The target is a TonB family protein from Nitrospirota.

Target sequence: MEDDDVDMLPEVHVHGLRLHAGQQRRPIPLRMPLPTIPPSLRGEPLDAWMRVRFLVKATGEATMVVLEPTDHRELTLAAVDVLERWTFLPQMDGDTPVDGELTVKIHFRTP

Starting minibinder sequence: QQPPPPPYHLEFFIEMEMNENEIELMLRNFPRTPRQTLQTLRQRQGGGEVEMTVYIFPFRDNNILRIRFTIRDNPPDDPDDDDDKKKKKQ

Folding the sequences together gives this model.
């Protein structure tokens, strides 16, 4: 197991534990700010979901594509605004960062 | 002693397919996400709570990681907190 990346891992963050050399690893979210429900939907029963794909470059820079929006346009827009601020560790091929993607399902529910 | 549950209450589930190495790395980063959420809730008066639960399900030759966030936020009390001593007249 290599510790080269341990020194490169952000010591100011808890994440960044080393990946086993020679294994494939898809992008992993690092920071996931969570959306708030739009005011128009607060106090209402909510049970909605969306599916998004993050395209993550070897640098960690990401863009997102909505594959399946929620059935509430305002919720989808509010979610996109926050999801665009997620950050990722890039996909790895062994110890080499490469471009990759991660598909995520997100479910919003008010109990 | 405290009043009833806050009116703003959200469950937020995030699901993704992950292998064991990806899950291990993900779980070691979890404290940052709740901390960021708590910082946002503290900007609102009354504070708030974030609870995080992680589930791992076998799925085909891999796993599904599901992260459940439960977010409770008190409504803002009163911007002026008014006449001070009357804070209890809510």
């Amino acid at each position: 197991m290599e510790d080269d990346d341990v020194d490169m891992l952000p010591e100011v963050h808890v994440h960044g534990l080393r990946l086993h050399a020679g294994q494939q690893r898809r992008p992993i979210p690092l920071r996931m700010p969570l959306p708030t429900i739009p005011p128009s939907l607060r106090g209402e029963p909510l049970d909605a979901w969306m599916r998004v794909r993050f395209l993550v470059k070897a640098t960690g820079e990401a863009t997102m594509v909505v594959l399946e929006p929620t059935d509430h346009r305002e919720l989808t827009l509010a979610a996109v605004d926050v999801l665009e601020r997620w950050t990722f560790l890039p996909q790895m091929d062994g110890d080499t960062p490469v471009d990759g993607e991660l598909t995520v399902k997100i479910h919003f529910r008010t109990p | 002693q405290q009043p009833p549950p806050p009116p703003y209450h959200l469950e937020f589930f995030i699901e993704m397919e992950m292998n064991e190495n990806e899950i291990e790395l993900m779980l070691r980063n979890f404290p940052r996400t709740p901390r960021q959420t708590l910082q946002t809730l503290r900007q609102r008066q009354g504070g708030g709570e974030v609870e995080m639960t992680v589930y791992i399900f076998p799925f085909r030759d891999n796993n599904i990681l599901r992260i459940r966030f439960t977010i409770r936020d008190n409504p803002p009390d009163d911007p002026d907190d008014d006449d001070d001593k009357k804070k209890k007249k809510q």

All structures and outcomes here are a model's predictions, plausible but never measured.

## Variant 1: positions 17, 32 and 36

Q: Does changing the binder's Glu17 to Gly, Arg32 to His and Gln36 to Glu disrupt its association with the target?

A: Yes, predicted association is severely disrupted. Gly17, in the binder's first strand, gains a backbone hydrogen bond to target Arg26. In the helix, His32 removes a positive charge near target Arg31, and Glu36 loses a glancing contact there. These contacts don't explain so large a drop, though flexible glycine may destabilize the strand.

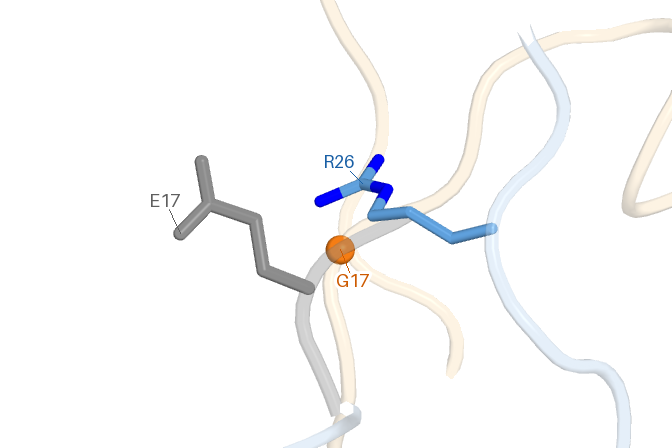
Glu17 to Gly beside target Arg26, with the old side chain gray, the new residue orange and the target's residues blue. These views use one predicted model apiece and draw its polar contacts as dashes; only those that persist from model to model count as bonds in the text.

## Variant 2: positions 25 and 36

Q: Are Leu25 to Ile and Gln36 to Asp a gain-of-affinity pair?

A: No, predicted affinity is essentially unchanged. Ile25 keeps leucine's contacts with target Arg25 and Ile28 but loses target Leu89. Farther along the helix, Asp36 forms a salt bridge with target Arg31. The gain and loss may cancel, or both may be minor.

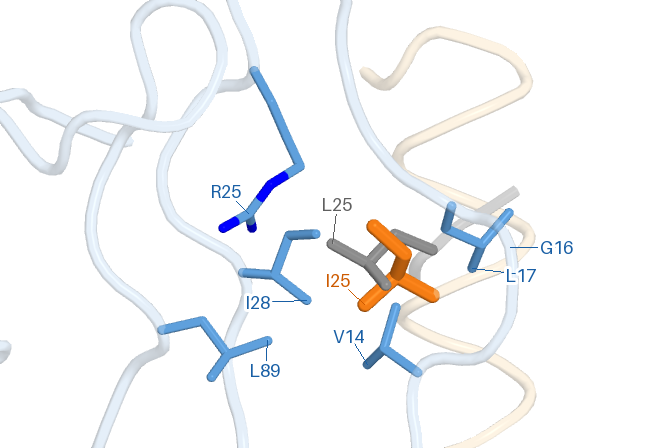
Leu25 to Ile among target Arg25, Ile28 and Leu89.

## Variant 3: positions 14, 15 and 44

Q: Would a variant with Ile14 to Glu, Glu15 to Ile and Arg44 to Asn bind more weakly than the starting design, or more strongly?

A: Far more weakly, the model predicts, and it cannot place the binder reliably. Originally, Ile14 rests against target Trp86, Glu15 pairs backbones with target Lys105, and the helix's Arg44 lies near target Arg42. Putting a charge into the hydrophobic contact at position 14 is a plausible cause, though it isn't tested alone.

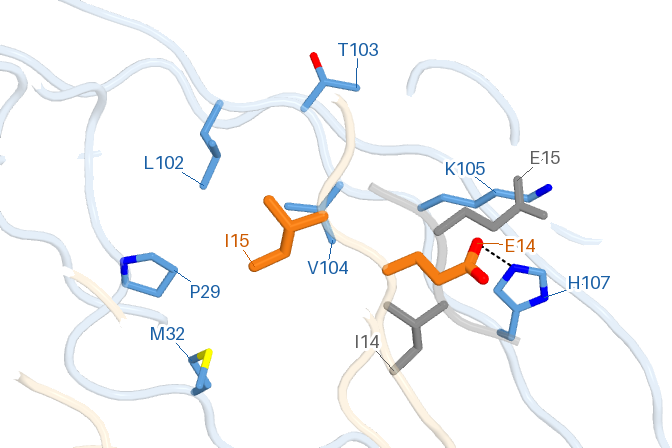
Ile14 to Glu and Glu15 to Ile near target Met32, Val104 and Lys105.

## Variant 4: positions 25, 26 and 69

Q: Good or bad for binding: Leu25 to Phe, Met26 to Val and Phe69 to Tyr?

A: Bad, by prediction. Phe25 and the third strand's Tyr69 keep the old partners. But where Met26 stretches across target Ile28, Pro29 and Met32, valine only grazes Ile28. The binder shifts, and its Met18 leaves target Ile28. Valine may be too short for this hydrophobic patch.

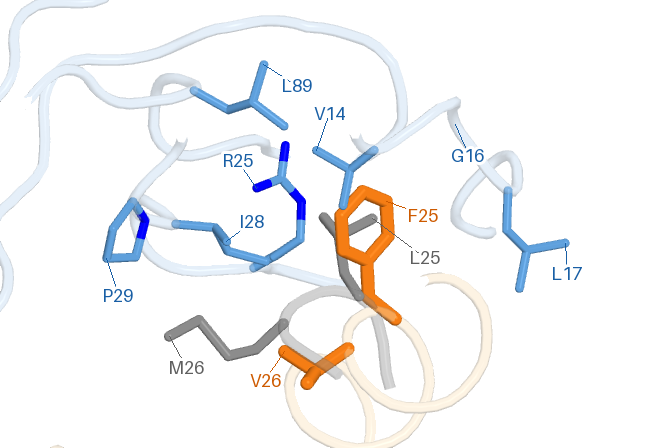
Leu25 to Phe and Met26 to Val beside target Ile28, Pro29 and Leu89.

## Variant 5: positions 11, 16 and 33

Q: Are Glu11 to Gln, Met16 to Gln and Thr33 to Arg harmful or helpful?

A: Very harmful in the model, which finds no convincing complex. Neutral Gln11 cannot reproduce glutamate's salt bridge with target Arg109, and Gln16 puts a polar group where methionine meets target Pro29 and Leu102. Arg33 adds bulk and charge where threonine skims target Leu30 and Met32. Any of these could contribute.

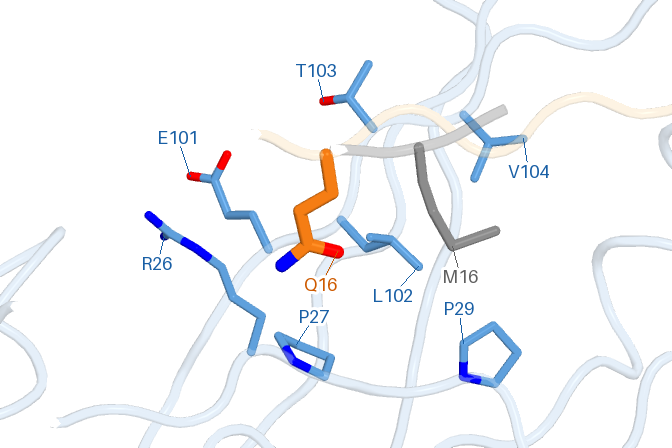
Met16 to Gln near target Pro29, Leu102 and Val104.

## Variant 6: positions 14, 15 and 36

Q: What do Ile14 to Val, Glu15 to Asp and Gln36 to Asp do to binding?

A: They enhance predicted binding, and all three carry forward into the best design so far. Val14 still meets target Trp86, Asp15 keeps the backbone bond to target Lys105, and Asp36 turns a faint contact into a salt bridge with target Arg31. Elsewhere the binder gains target Leu30 but loses packing against target Leu102 and, in part, Ile28. The bridge suits this positive patch, but it also appears in the neutral variant 2, so it cannot take sole credit.

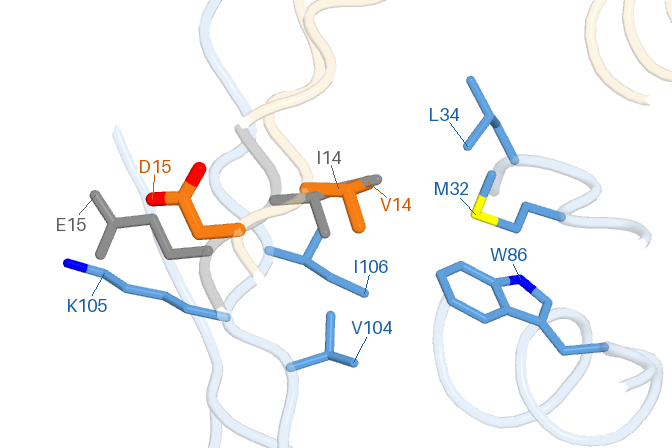
Ile14 to Val and Glu15 to Asp beside target Trp86, Val104 and Lys105.

## Variant 7: positions 33 and 39

Q: Do Thr33 to Ile and Gln39 to Arg disrupt association with the target?

A: No, modelled association is about the same, although the binder moves. Ile33 lies against target Met32 as threonine does, and position 39 has no lasting partner either way. Neither helix edit is kept.

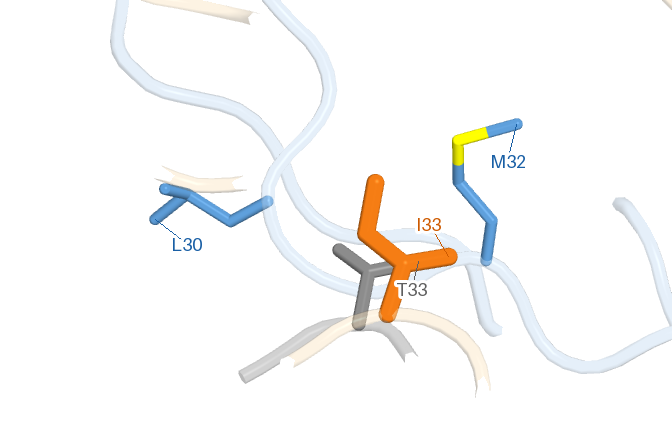
Thr33 to Ile beside target Leu30 and Met32.

## Variant 8: positions 12 and 73

Q: Are Phe12 to Val and Asp73 to Ser a gain-of-affinity pair?

A: Yes, predicted affinity improves, and both edits join the best design so far. Val12 keeps target Phe108 but gives up target Leu34 and Pro35, while Ser73, in the third strand, loses a salt bridge to target Arg42. The gains lie elsewhere: binder Leu10 reaches target Phe108, binder Met16 regains target Leu102, and binder Gln45 hydrogen-bonds to target Arg42. A smaller, strand-favoring valine may let its neighbors settle closer, but the edits aren't tested separately.

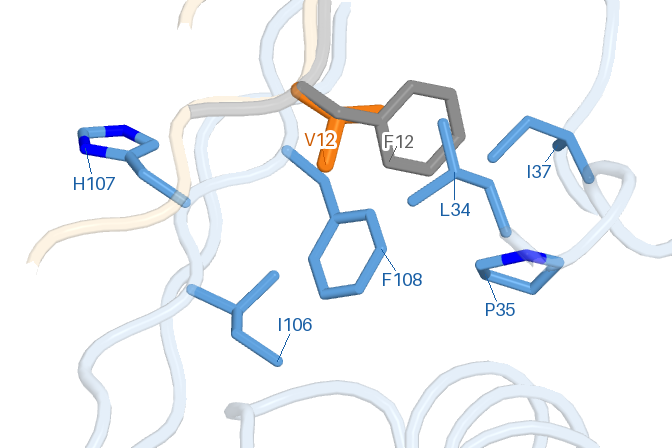
Phe12 to Val among target Leu34, Pro35 and Phe108.

## Variant 9: positions 13, 25 and 40

Q: With Phe13 to Ile, Leu25 to Ile and Thr40 to Asp, would binding be weaker than in the best design so far, or stronger?

A: Probably neither; the predictions are roughly equal. Ile13 loses the ring's packing against target His107 and Arg109 but retains the backbone bond to His107, which may matter more. Ile25 trades target Leu89 for Ile28, and Asp40 brushes target Arg85 instead of Thr36.

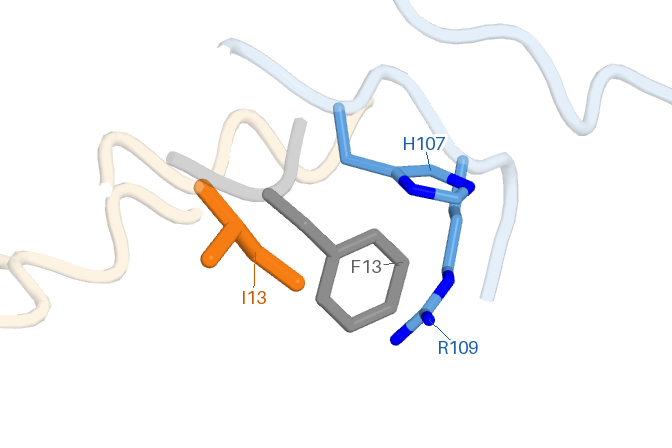
Phe13 to Ile beside target His107 and Arg109.

## Variant 10: positions 39 and 40

Q: Good or bad for binding: Gln39 to Arg and Thr40 to Asp?

A: Neither good nor bad, as computed. These helix positions have little contact beforehand. Asp40 now forms a salt bridge with target Arg85, while Arg39 brings a positive charge near target Arg31. Attraction and repulsion may offset each other.

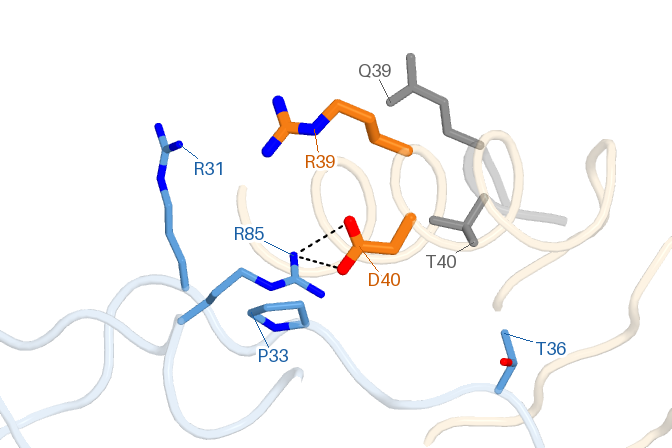
Gln39 to Arg and Thr40 to Asp near target Arg31 and Arg85.

## Variant 11: positions 11, 41 and 44

Q: Are Glu11 to Arg, Leu41 to Glu and Arg44 to Lys harmful or helpful?

A: Very harmful, according to the prediction. Arg11 keeps the backbone bond to target Arg109 but loses the salt bridge, along with packing against target Pro111. The binder shifts, shedding helix contacts with target Leu30 and Met32. Positions 41 and 44 have no stable target partners before or after, though a charge replacing Leu41 could unsettle the binder's own fold.

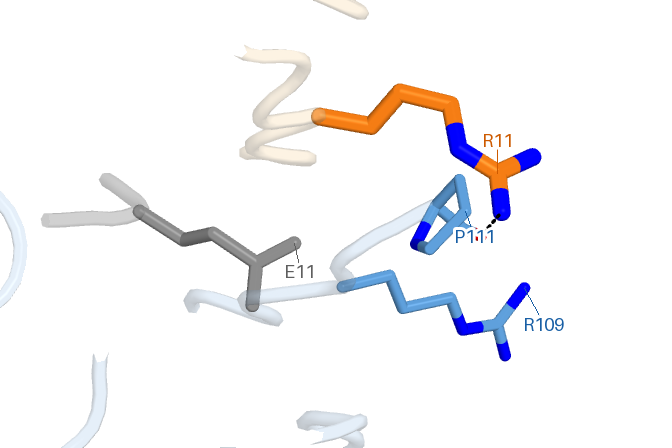
Glu11 to Arg near target Arg109 and Pro111, with the old binder overlaid on the new pose.

## Variant 12: positions 13 and 44

Q: What do Phe13 to Ile and Arg44 to Lys do to binding?

A: They leave predicted binding about where it is. Ile13 holds target His107 through both backbone and side chain, though it no longer reaches target Arg109. Lys44, like the arginine, makes no persistent contact. Its tolerance here suggests that the other edits drive variant 11's decline.

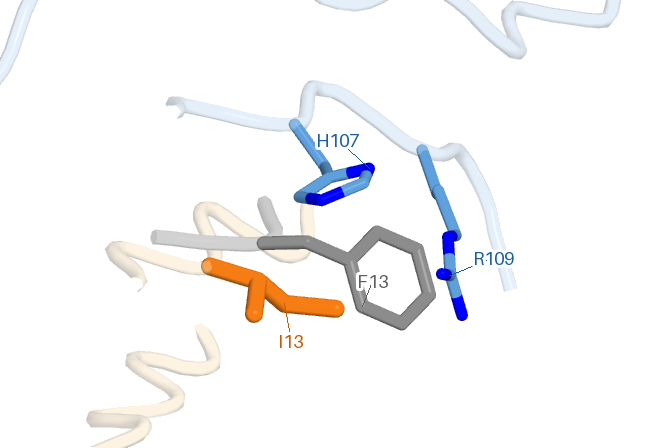
Phe13 to Ile with target His107 and Arg109.

## Variant 13: positions 13 and 25

Q: Do Phe13 to Ile and Leu25 to Ile disrupt association with the target?

A: No, association is predicted to be largely unaffected. As in variant 9, Ile13 retains only its backbone bond to target His107, and Ile25 swaps target Leu89 for Ile28. Both sites seem to accept a differently shaped hydrophobic side chain.

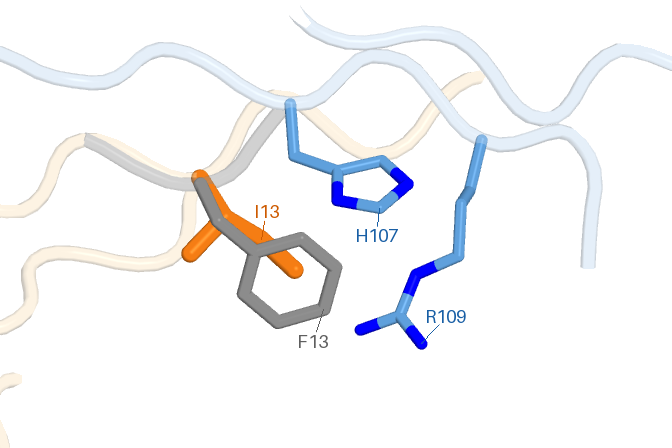
Phe13 to Ile next to target His107 and Arg109.

## Variant 14: positions 11 and 13

Q: Do Glu11 to Arg and Phe13 to Ile bring a gain of affinity?

A: No, they reduce predicted affinity. Backbone pairing with target His107 and Arg109 survives, but the salt bridge to Arg109 disappears and the binder repositions. Since Ile13 is tolerated in variants 9, 12 and 13, the likely cause is Arg11, which offers a positive charge to a positive partner.

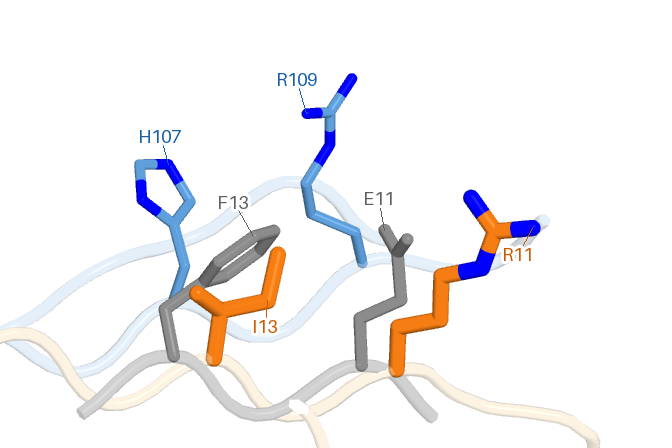
Glu11 to Arg and Phe13 to Ile near target His107, Arg109 and Pro111, with the old binder overlaid on the new pose.

## Variant 15: positions 15, 17 and 26

Q: Would Asp15 to Asn, Glu17 to Ala and Met26 to Phe make binding weaker than in the best design so far, or stronger?

A: Probably neither; computed binding is roughly equal. Asn15 and Ala17 preserve the backbone bonds to target Lys105 and Arg26, so neither position appears to need its charge. Phe26 loses target Pro29 but still covers target Ile28 and Met32. Set beside valine in variant 4, this suggests that position 26 needs hydrophobic reach.

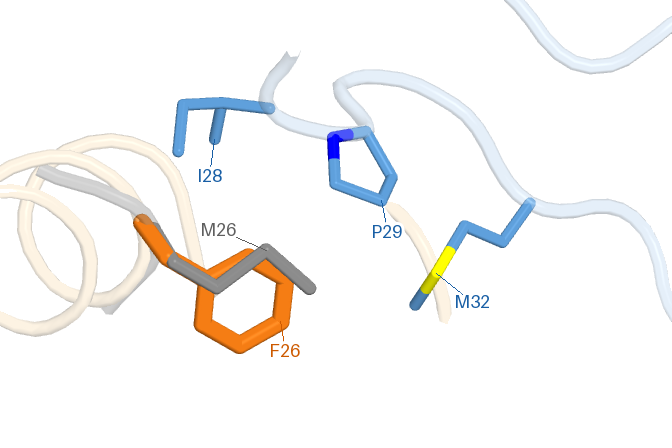
Met26 to Phe beside target Ile28, Pro29 and Met32.

## Variant 16: positions 14, 30 and 32

Q: Good or bad for binding: Val14 to Pro, Phe30 to Leu and Arg32 to Met?

A: Very bad, by prediction, with no dependable placement of the binder. Val14 only lightly contacts target Trp86, Val104 and Lys105, but it sits within the paired strand. Proline lacks a backbone NH and probably distorts that strand. The helix edits could also disturb Phe30's packing against target Met32 and Arg32's against target Arg31.

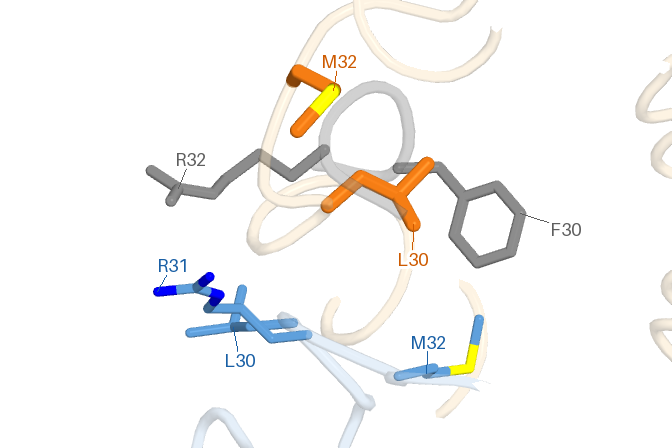
Phe30 to Leu and Arg32 to Met near target Leu30, Arg31 and Met32, with the variant overlaid on the earlier pose.

## Variant 17: positions 13, 21 and 69

Q: Are Phe13 to Tyr, Asn21 to Ser and Phe69 to Gln harmful or helpful?

A: Harmful, the model suggests. Tyr13 preserves phenylalanine's contacts, and position 21 remains without a firm partner. Gln69 keeps target Leu34 but loses target Met32, while binder Leu10 leaves target Phe108 and Arg109. A polar amide at position 69, facing a hydrophobic patch, is the likeliest cause, though it isn't isolated.

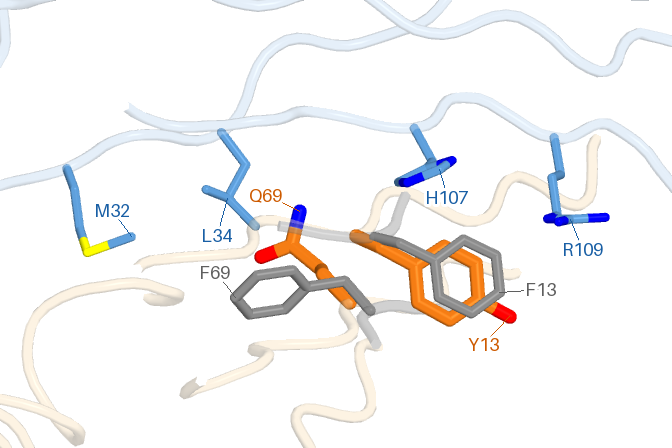
Phe13 to Tyr and Phe69 to Gln with target Met32, Leu34, His107 and Arg109.

## Variant 18: positions 9 and 25

Q: What do His9 to Val and Leu25 to Ile do to binding?

A: They leave modelled binding much the same. Val9, early in the first strand, rests against target Pro111 just as histidine does, so that contact apparently needs no ring. Ile25 again exchanges target Leu89 for Ile28.

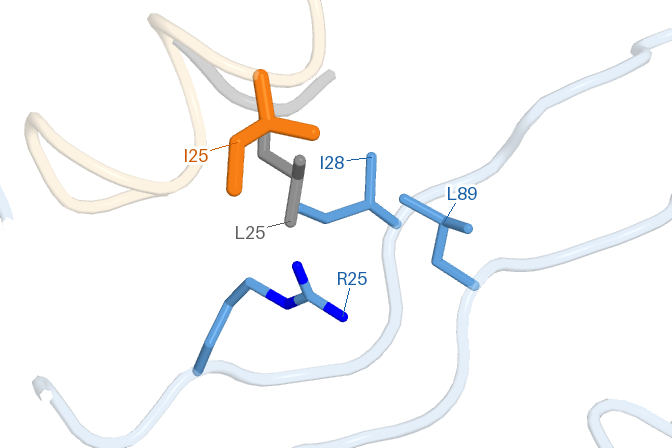
Leu25 to Ile among target Arg25, Ile28 and Leu89, with the old binder overlaid on the new pose.

## Variant 19: positions 8, 10 and 30

Q: Do Tyr8 to Phe, Leu10 to Ala and Phe30 to Thr disrupt association with the target?

A: Yes, predicted association is greatly disrupted. Leu10 nestles against target Ile37, Phe108 and Arg109, whereas alanine hardly reaches the surface. Thr30 loses target Met32, Phe8 loses target Thr36, and the binder shifts. Removing hydrophobic bulk from strand and helix together probably accounts for much of the loss.

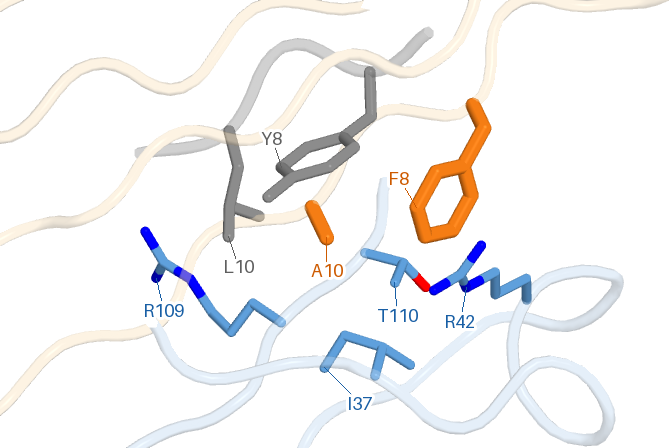
Tyr8 to Phe and Leu10 to Ala near target Ile37, Arg42 and Arg109, with the old binder overlaid on the new pose.

## What this target wants

The best design overall is variant 8, which carries Phe12 to Val, Ile14 to Val, Glu15 to Asp, Gln36 to Asp and Asp73 to Ser. It is predicted to bind better than the start, with a confidently modelled interface.

Final sequence: QQPPPPPYHLEVFVDMEMNENEIELMLRNFPRTPRDTLQTLRQRQGGGEVEMTVYIFPFRDNNILRIRFTIRSNPPDDPDDDDDKKKKKQ

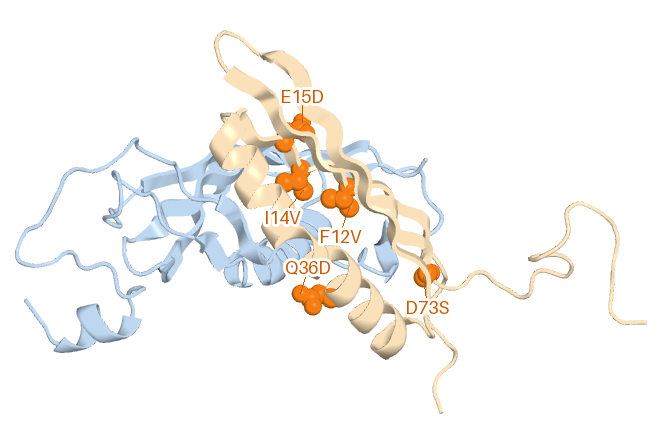
The final complex, with the target pale blue, the binder pale orange and side chains that differ from the start as orange spheres.

The predictions favor a binder strand whose positions 11, 13 and 15 pair backbones with target Arg109, His107 and Lys105. Position 11 does best with a negative side chain for target Arg109, while positions 9, 13 and 15 tolerate substitution. Hydrophobic residues alternate with these: leucine at 10, compact valines at 12 and 14, and methionine at 16.

They also favor hydrophobic cover over target Ile28, Met32 and Leu34, supplied by methionine or phenylalanine at binder position 26 and phenylalanines at 30 and 69. Leucine and isoleucine both serve at 25. Aspartate at 36 complements target Arg31, although an added salt bridge does not guarantee better predicted binding.

Because every variant combines edits, the cautions are inferences. The predictions argue against proline or charge at binder position 14, glycine at 17, a positive charge at 11, a charge replacing Leu41, and small or polar replacements for the binder's Leu10, Met16, Met26, Phe30 and Phe69.